# Nanobody design against a DUF4145 domain-containing protein

The target was a DUF4145 domain-containing protein from Pseudomonadota.

Target sequence: MSLKPFDSLLEPDPRFADLYVIEQDVARRMTLRDHHAGIVDVGLKGAAPVEVQKAFDRARSIMLYAFFDYDLFVVGEIQAFGAFELALKFRLSGHGGDARGTLRNLVDRARKTGALPPMVEGSMLMADPVEALIALRNGLSHGSAEIHSPGMALKILAACADWIYLLFPSRPE

Starting nanobody, numbered sequentially: EVQLVESGGGLVQAGESLRLSCAASGSISSLSVDGWYRQPPGKQREGVAAIVFGDKTDYAESVKGRFAISKANAKNTVYLQMNSLRPEDTAVYYCKVSQRPTEYWGQGTQVTVSS

Folding the sequences together gives this model.
């Protein structure tokens, strides 16, 4: 796909024309307002550091503007995984988020400390929820030609939010 | 709390098909990672198929091309379609639903494949 012409920058990506919502048993086309509402519903709860909150909100912003350029969904997914990785770094640090390592290293350490649940034993990596996220992230990083649906992209965003919440739940007041 | 009930097992001849169902008593998250495991006689339980967020699937090498996992969100049900069954597919089949932070397991359904 070439760069969008100036005159079409604010037009929905044509691939959104095939997206519908069910409203009172009637199908209608999805609008920007519907898309925005779905993204607003996927916010961080709990007490994650502000740096993690900002990283996650960048992912949400990217996915919002994917309404105009569908290929931005994959960039939003990459940013969502980045926010999760940053959350792991903060959770594993005793002194301000300076933990180091790859996503694989961070997850393995988090499981050992109990910050993440232990791995489900089996021959299939995608059967464990955290391993499924790592596998999806690795597919994006290795240049897979696969493009996730908007529904799948938003589920990845929401899953990242859920795991960040586990790392930083709400504080007792 | 979610309770899982497997059904659809039984005795079949090699080459035949079965469809296993895993019905949940409660709501399953759209973010669940669901799967089927099996325990052959005298062996450890092994993963067979997984479906992530009701979308991406993964399979054990021994069942690729023969088995298909799917999920009906409106029915809170996970399926395993097993085609071209072989005697080595004989096992107790278990459904698993993983939704943070909890994993739910069914009680198992027996599948026996005779030559």
């Amino acid at each position: 796909m070439s760069l969008k012409p100036f005159d079409s920058l604010l037009e929905p990506d044509p691939r959104f024309a095939d997206l519908y919502v069910i409203e009172q048993d009637v199908a209608r086309r999805m609008t920007l307002r519907d898309h925005h509402a779905g993204i607003v519903d996927v916010g961080l709860k709990g007490a994650a550091p502000v740096e993690v909150q900002k990283a996650f909100d960048r992912a949400r912003s990217i996915m919002l503007y994917a309404f105009f350029d569908y290929d931005l969904f994959v960039v939003g997914e990459i940013q969502a995984f980045g926010a999760f990785e940053l959350a792991l770094k903060f959770r594993l640090s005793g002194h301000g988020g300076d933990a180091r390592g790859t996503l694989r290293n961070l997850v393995d350490r988090a499981r050992k400390t109990g910050a993440l649940p232990p791995m489900v034993e089996g021959s299939m990596l995608m059967a464990d929820p955290v391993e499924a996220l790592i596998a999806l992230r690795n597919g994006l990083s290795h240049g897979s030609a696969e493009i996730h649906s908007p529904g799948m992209a938003l589920k990845i965003l929401a899953a990242c939010a859920d795991w960040i919440y586990l790392l930083f739940p709400s504080r007792p007041e | 709390e979610v309770q899982l009930v497997e059904s659809g097992g039984g005795l079949v001849q090699a080459g035949e098909s079965l469809r296993l169902s895993c019905a949940a008593s409660g709501s399953i998250s759209s973010l669940s990672v669901d799967g089927w495991y099996r325990q052959p006689p005298g062996k450890q339980r092994e993963g067979v198929a997984a479906i992530v967020f009701g979308d991406k699937t993964d399979y054990a090498e021994s069942v690729k091309g023969r088995f298909a996992i799917s999920k009906a969100n409106a029915k809170n049900t996970v399926y395993l379609q097993m085609n071209s069954l072989r005697p080595e597919d004989t096992a107790v089949y278990y459904c698993k639903v993983s939704q943070r932070p909890t994993e739910y397991w069914g009680q198992g359904t027996q599948v026996t494949v005779s030559s």

All structures and shifts in binding described here were computed, and none was checked by experiment.

## Step 1: L31N and Y59V

Binder L31, in CDR1, rested against target K155 and A158, while Y59, in CDR2, only grazed target M124. In the L31N/Y59V variant, the predicted hold on the target was about the same, so the starting design remained the parent sequence.

N31 hydrogen-bonded to target D162, and V59 still grazed M124. Binder R100 formed a salt bridge with D162 but left target W163 and L166, so polar gains may have offset lost packing.

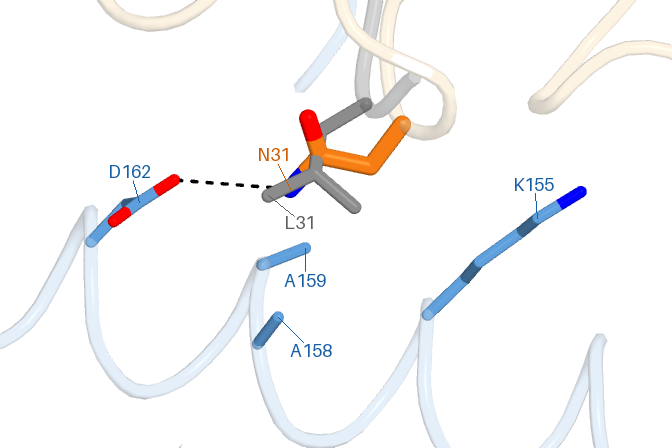
L31N beside target K155, A158 and D162, with the old side chain gray, the new one orange and target residues blue. In every panel, a dashed line is a polar contact in that particular model; the text goes by what most predictions agree on, which may be fewer bonds.

## Step 2: R100G

Binder R100, in CDR3, lay against target D162, W163 and L166 and hydrogen-bonded to the D162 backbone. With R100G, the binder was predicted to bind more tightly, and this became the parent sequence.

G100 only brushed target P129, D162 and W163, and the pose shifted. Binder L31 reached target M152 and I156, while binder F53 gained target A132 but lost M152 and its backbone hydrogen bond to K155. Despite its contacts, the long arginine may have kept the binder from seating well.

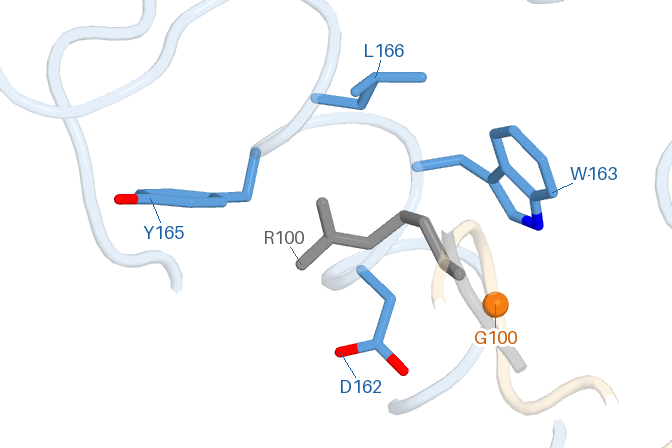
R100G with target D162, W163, Y165 and L166.

## Step 3: L31I

Binder L31 now touched target M152, K155 and I156. Modelling L31I suggested essentially unchanged binding, and the change was not kept.

I31 made no stable contact, but binder F53 took over those same target residues while leaving A132 and L133. One hydrophobic side chain apparently stood in for another.

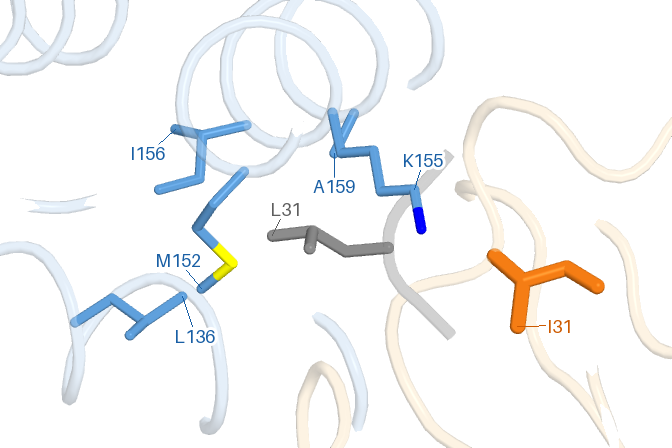
L31I near target M152, K155 and I156.

## Step 4: D34L and K56I

Binder D34, in CDR1, had no lasting target contact, and K56, in CDR2, just skimmed target M126. In the double variant, the computed hold was weaker, so the parent sequence stayed.

I56 settled against target M126, L136 and M152, while L34 remained out of contact. The pose shifted, and binder F53 displaced L31 from target M152 and K155. The extra hydrophobic contact at position 56 was evidently not enough, though this step alone could not separate the changes.

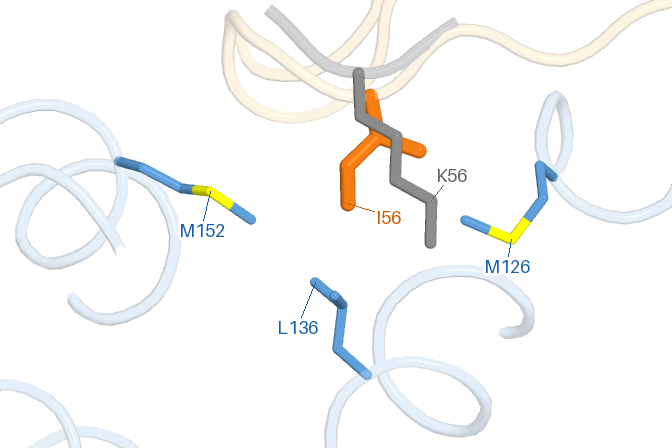
K56I with target M126, L136 and M152, the old binder overlaid on the new pose.

## Step 5: L31I and S32I

In CDR1, binder L31 lay against target M152, K155 and I156, while S32 had no consistent partner. With L31I and S32I, the binder appeared in the prediction to bind more tightly, and both joined R100G in the parent sequence.

I31 only grazed target K155, but I32 nestled against L133, K155 and A159. Binder I28 gained a backbone hydrogen bond to K155, and binder V52 reached target L136. Since L31I alone had been neutral, S32I probably drove the gain, at least alongside I31, by placing a branched hydrocarbon against the target's helices.

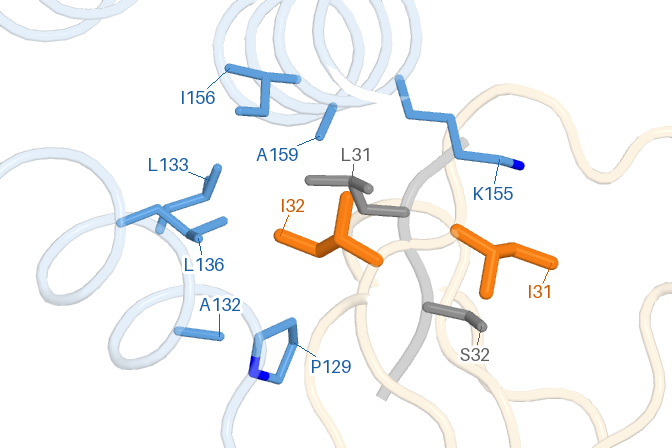
L31I and S32I among target L133, K155, I156 and A159.

## Step 6: K56I and T102S

Binder K56 now leaned on target M126, while T102, in CDR3, made no steady contact. Modelling K56I with T102S suggested about the same binding, and neither was retained.

I56 kept target M126 and added A135, S102 stayed clear, and binder I32 lost target L133. These small differences may have balanced out.

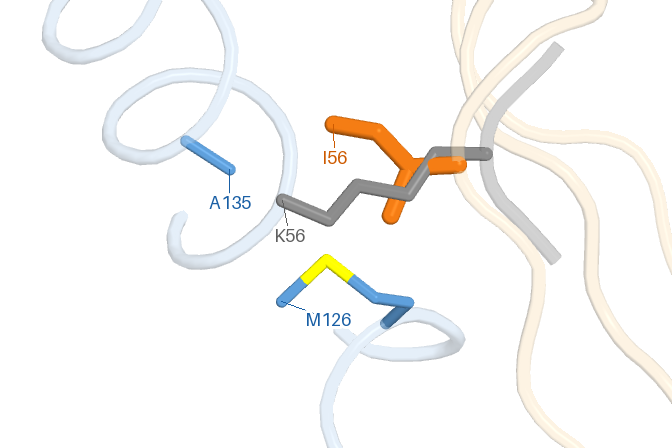
K56I beside target M126 and A135.

## Step 7: K56I

Here binder K56, resting on target M126, was changed alone. In the K56I variant, the predicted hold was essentially unchanged, and the parent sequence kept its lysine.

I56 also rested on M126. The hydrocarbon stretch of lysine probably served this methionine as well as isoleucine did.

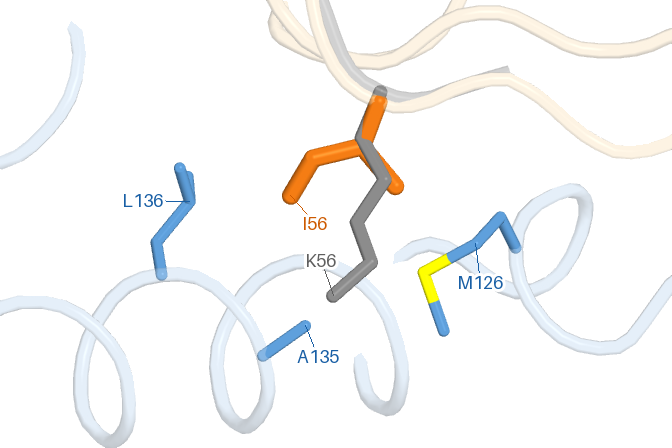
K56I near target M126, A135 and L136.

## Step 8: I28K and D58E

Binder I28, in CDR1, made a backbone hydrogen bond to target K155. Binder D58, in CDR2, touched target M124 and M126 and hydrogen-bonded to the backbone of L125 and M126. With I28K and D58E, the binder was expected to bind less tightly, and both were dropped.

E58 preserved the hydrogen bonds, but K28 lost contact, and binder K71 came close to target K155. Repulsion between those lysines may have contributed, although neither change was tested alone.

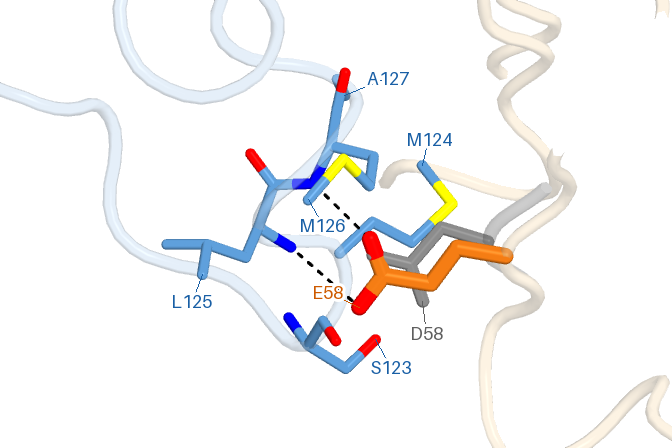
D58E along target S123 through A127.

## Step 9: A50F and G100Q

Binder A50, in CDR2, sat against target A127, and binder G100 brushed target P129, D162 and W163. Modelling A50F with G100Q suggested far poorer binding, so the parent sequence stood.

F50 covered target M124, M126 and A127, and Q100 met target W163. However, binder I28 and I32 lost target K155, and binder S30 lost target A158. Added bulk at either site may have levered CDR1 off that helix.

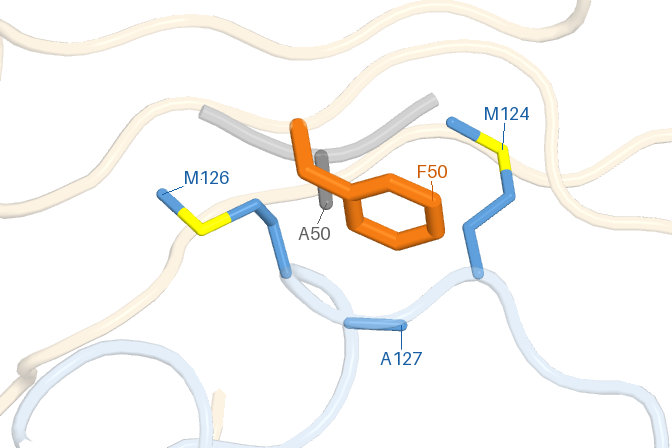
A50F with target M124, M126 and A127.

## Step 10: I28L and S29Y

In CDR1, binder I28 had its backbone hydrogen bond to target K155, and S29 lightly touched target L154, K155 and A158. In this variant, the modelled hold was about the same, and neither change was carried forward.

L28 merely grazed K155, while Y29 lay against target A158 and D162. The tyrosine's packing may have compensated for the missing hydrogen bond.

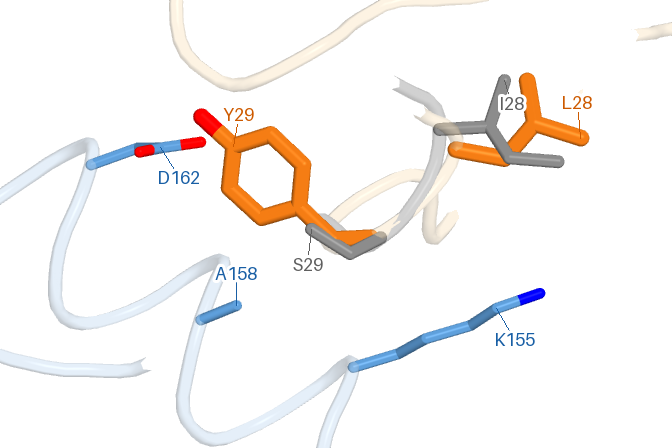
I28L and S29Y near target K155, A158 and D162.

## Step 11: D58Y and K96R

Binder D58 held the backbone of target L125 and M126, while K96, in CDR3, skimmed target A127. With D58Y and K96R, the binder was predicted to bind much less tightly, and the pair was discarded.

R96 hydrogen-bonded to the A127 backbone, but Y58 kept only packing against M126, and binder V52 lost target M126 and L136. Losing the carboxylate, a good acceptor for backbone NH groups, was a plausible cause, though K96R could have contributed.

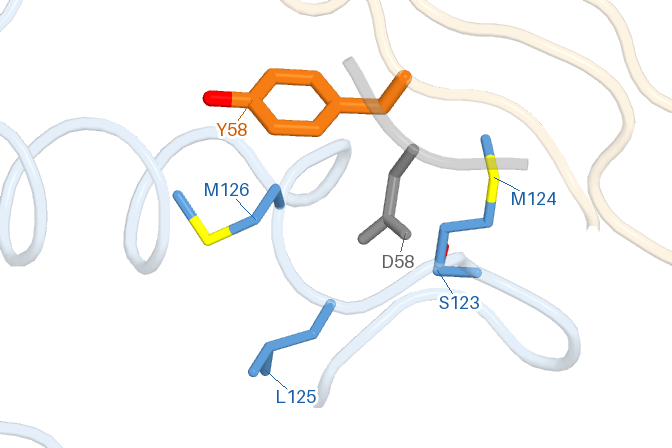
D58Y beside target S123, M124, L125 and M126.

## Step 12: I32A and V52H

Binder I32 contacted target L133, K155 and A159, and V52, in CDR2, contacted target M126, A132 and L136. Modelling I32A with V52H suggested much poorer binding, and neither was kept.

A32 no longer engaged the target, and H52 kept M126 and A132 but lost L136. Shortening one hydrophobic side chain and making another polar probably left this greasy surface poorly covered.

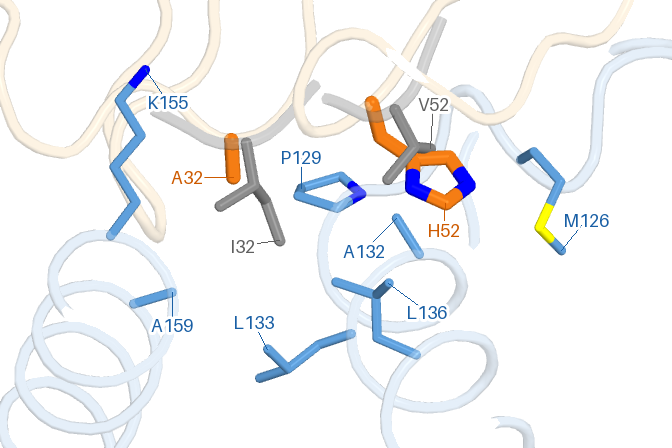
I32A and V52H among target M126, A132, L133, L136, K155 and A159.

## Step 13: I32A and G100R

This step trimmed binder I32, which lay on target L133, K155 and A159, and restored arginine at binder G100, near target P129, D162 and W163. In this variant, the predicted hold was far weaker, and the parent sequence stayed.

The complex could not be modelled reliably, so no contacts could be read. The result was consistent with undoing the earlier gains at these positions.

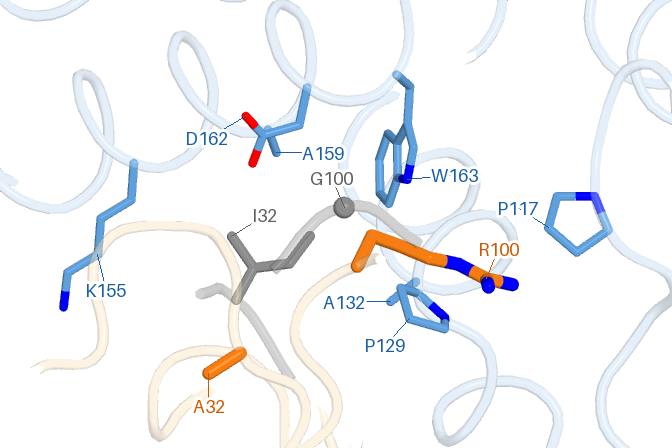
I32A and G100R with target P129, K155, A159, D162 and W163.

## Step 14: G100W

Binder G100 made only glancing contact with target P129, D162 and W163. With G100W, the modelled binder appeared to bind far less tightly, so glycine stayed.

W100 spread across target L116, P117, P129, V130, W163 and L166. Meanwhile, binder I32 lost target L133 and K155, and binder S30 lost target A158. As may have happened with arginine and glutamine, a large side chain here seemed to buy local contact at the expense of the overall fit.

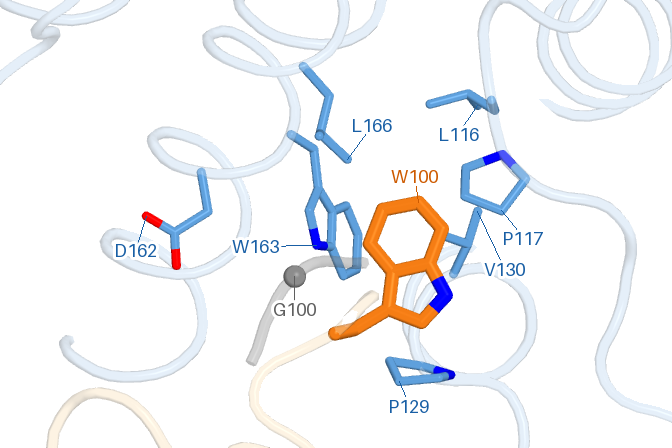
G100W among target L116, P117, P129, V130, W163 and L166.

## Step 15: D34L

Binder D34 had no stable contact with the target. Modelling D34L alone suggested far poorer binding, and it was rejected.

L34 made no stable contact either, yet binder I28, S30 and I32 lost their respective links to target K155, A158 and L133. Direct contacts did not explain the result, but the aspartate may have supported the shape of CDR1. This also made D34L the likelier culprit in step 4.

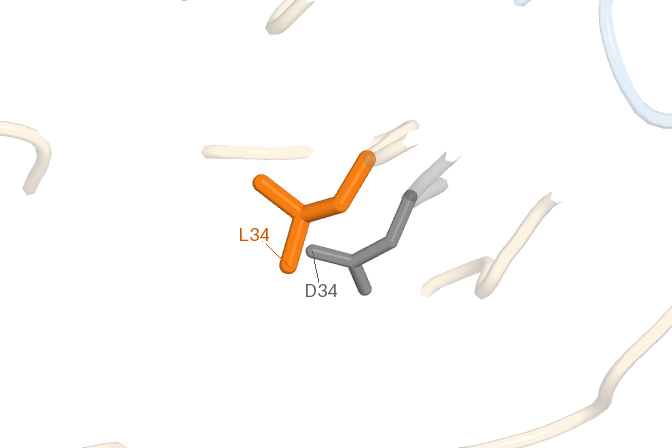
D34L, with no target residue close enough to draw.

## Step 16: I31V

Binder I31 only just reached target K155. In the I31V variant, the computed hold was about the same, and isoleucine was retained.

V31 grazed K155 too, while binder I32 traded target L133 for I156. Position 31 was probably too peripheral for one carbon to matter.

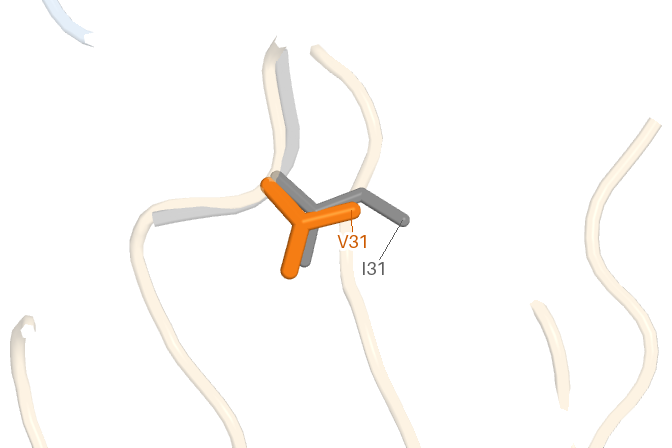
I31V, with no target residue near enough to show.

## Step 17: D58V and Y59M

Binder D58 hydrogen-bonded to the backbone of target L125 and M126, and its neighbor Y59 brushed target S123 and M124. With D58V and Y59M, the binder was predicted to bind far less tightly, and the parent sequence stood.

V58 touched target M124 and M126 without the hydrogen bonds, M59 lost contact, and binder V52 left target M126 and A132. As in step 11, the missing carboxylate may have loosened CDR2, though the accompanying change could not be excluded.

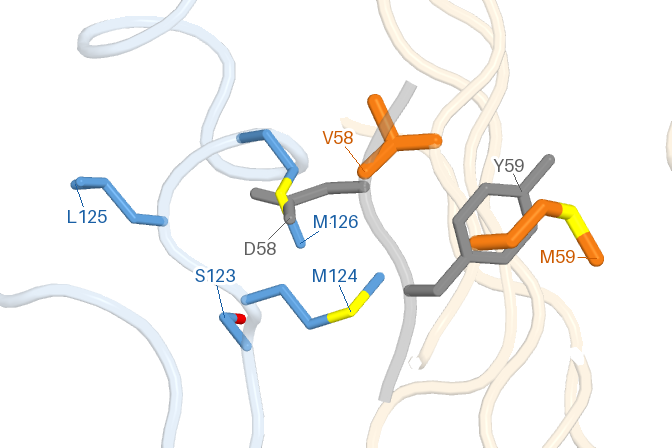
D58V and Y59M along target S123, M124, L125 and M126.

## What the predictions favored

The best design carried L31I, S32I and R100G and was predicted to bind far better than the start.

Final sequence: EVQLVESGGGLVQAGESLRLSCAASGSISSIIVDGWYRQPPGKQREGVAAIVFGDKTDYAESVKGRFAISKANAKNTVYLQMNSLRPEDTAVYYCKVSQGPTEYWGQGTQVTVSS

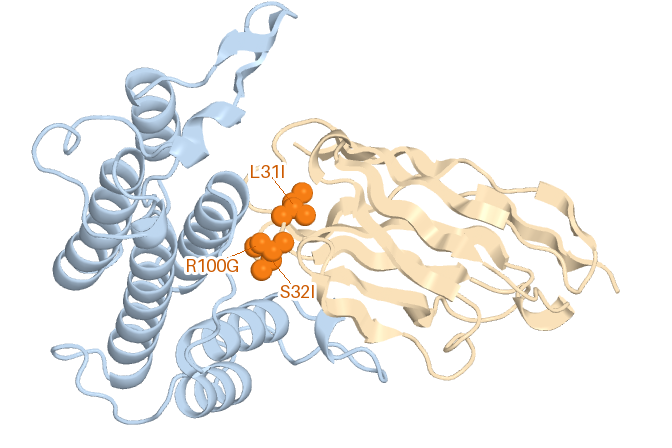
The final complex, with the target pale blue, the binder pale orange and the changed side chains as orange spheres.

The predictions favored hydrophobic side chains against the target's helices: binder I32 on target L133, K155 and A159, binder V52 on target M126, A132 and L136, and binder F53, never varied, on target L136, M152, K155 and I156. They also favored glycine at binder position 100, with neighboring P101 covering target W163 and L166. Aspartate seemed to suit binder position 58, where it held the target backbone at L125 and M126, although that evidence came only from paired changes.

Binder positions 31 and 56 tolerated the swaps tried singly. The predictions argued against bulk at 100 and, less directly, against shrinking I32 or removing the carboxylate at 58. They also disfavored leucine in place of binder D34, even though that residue had no steady contact with the target.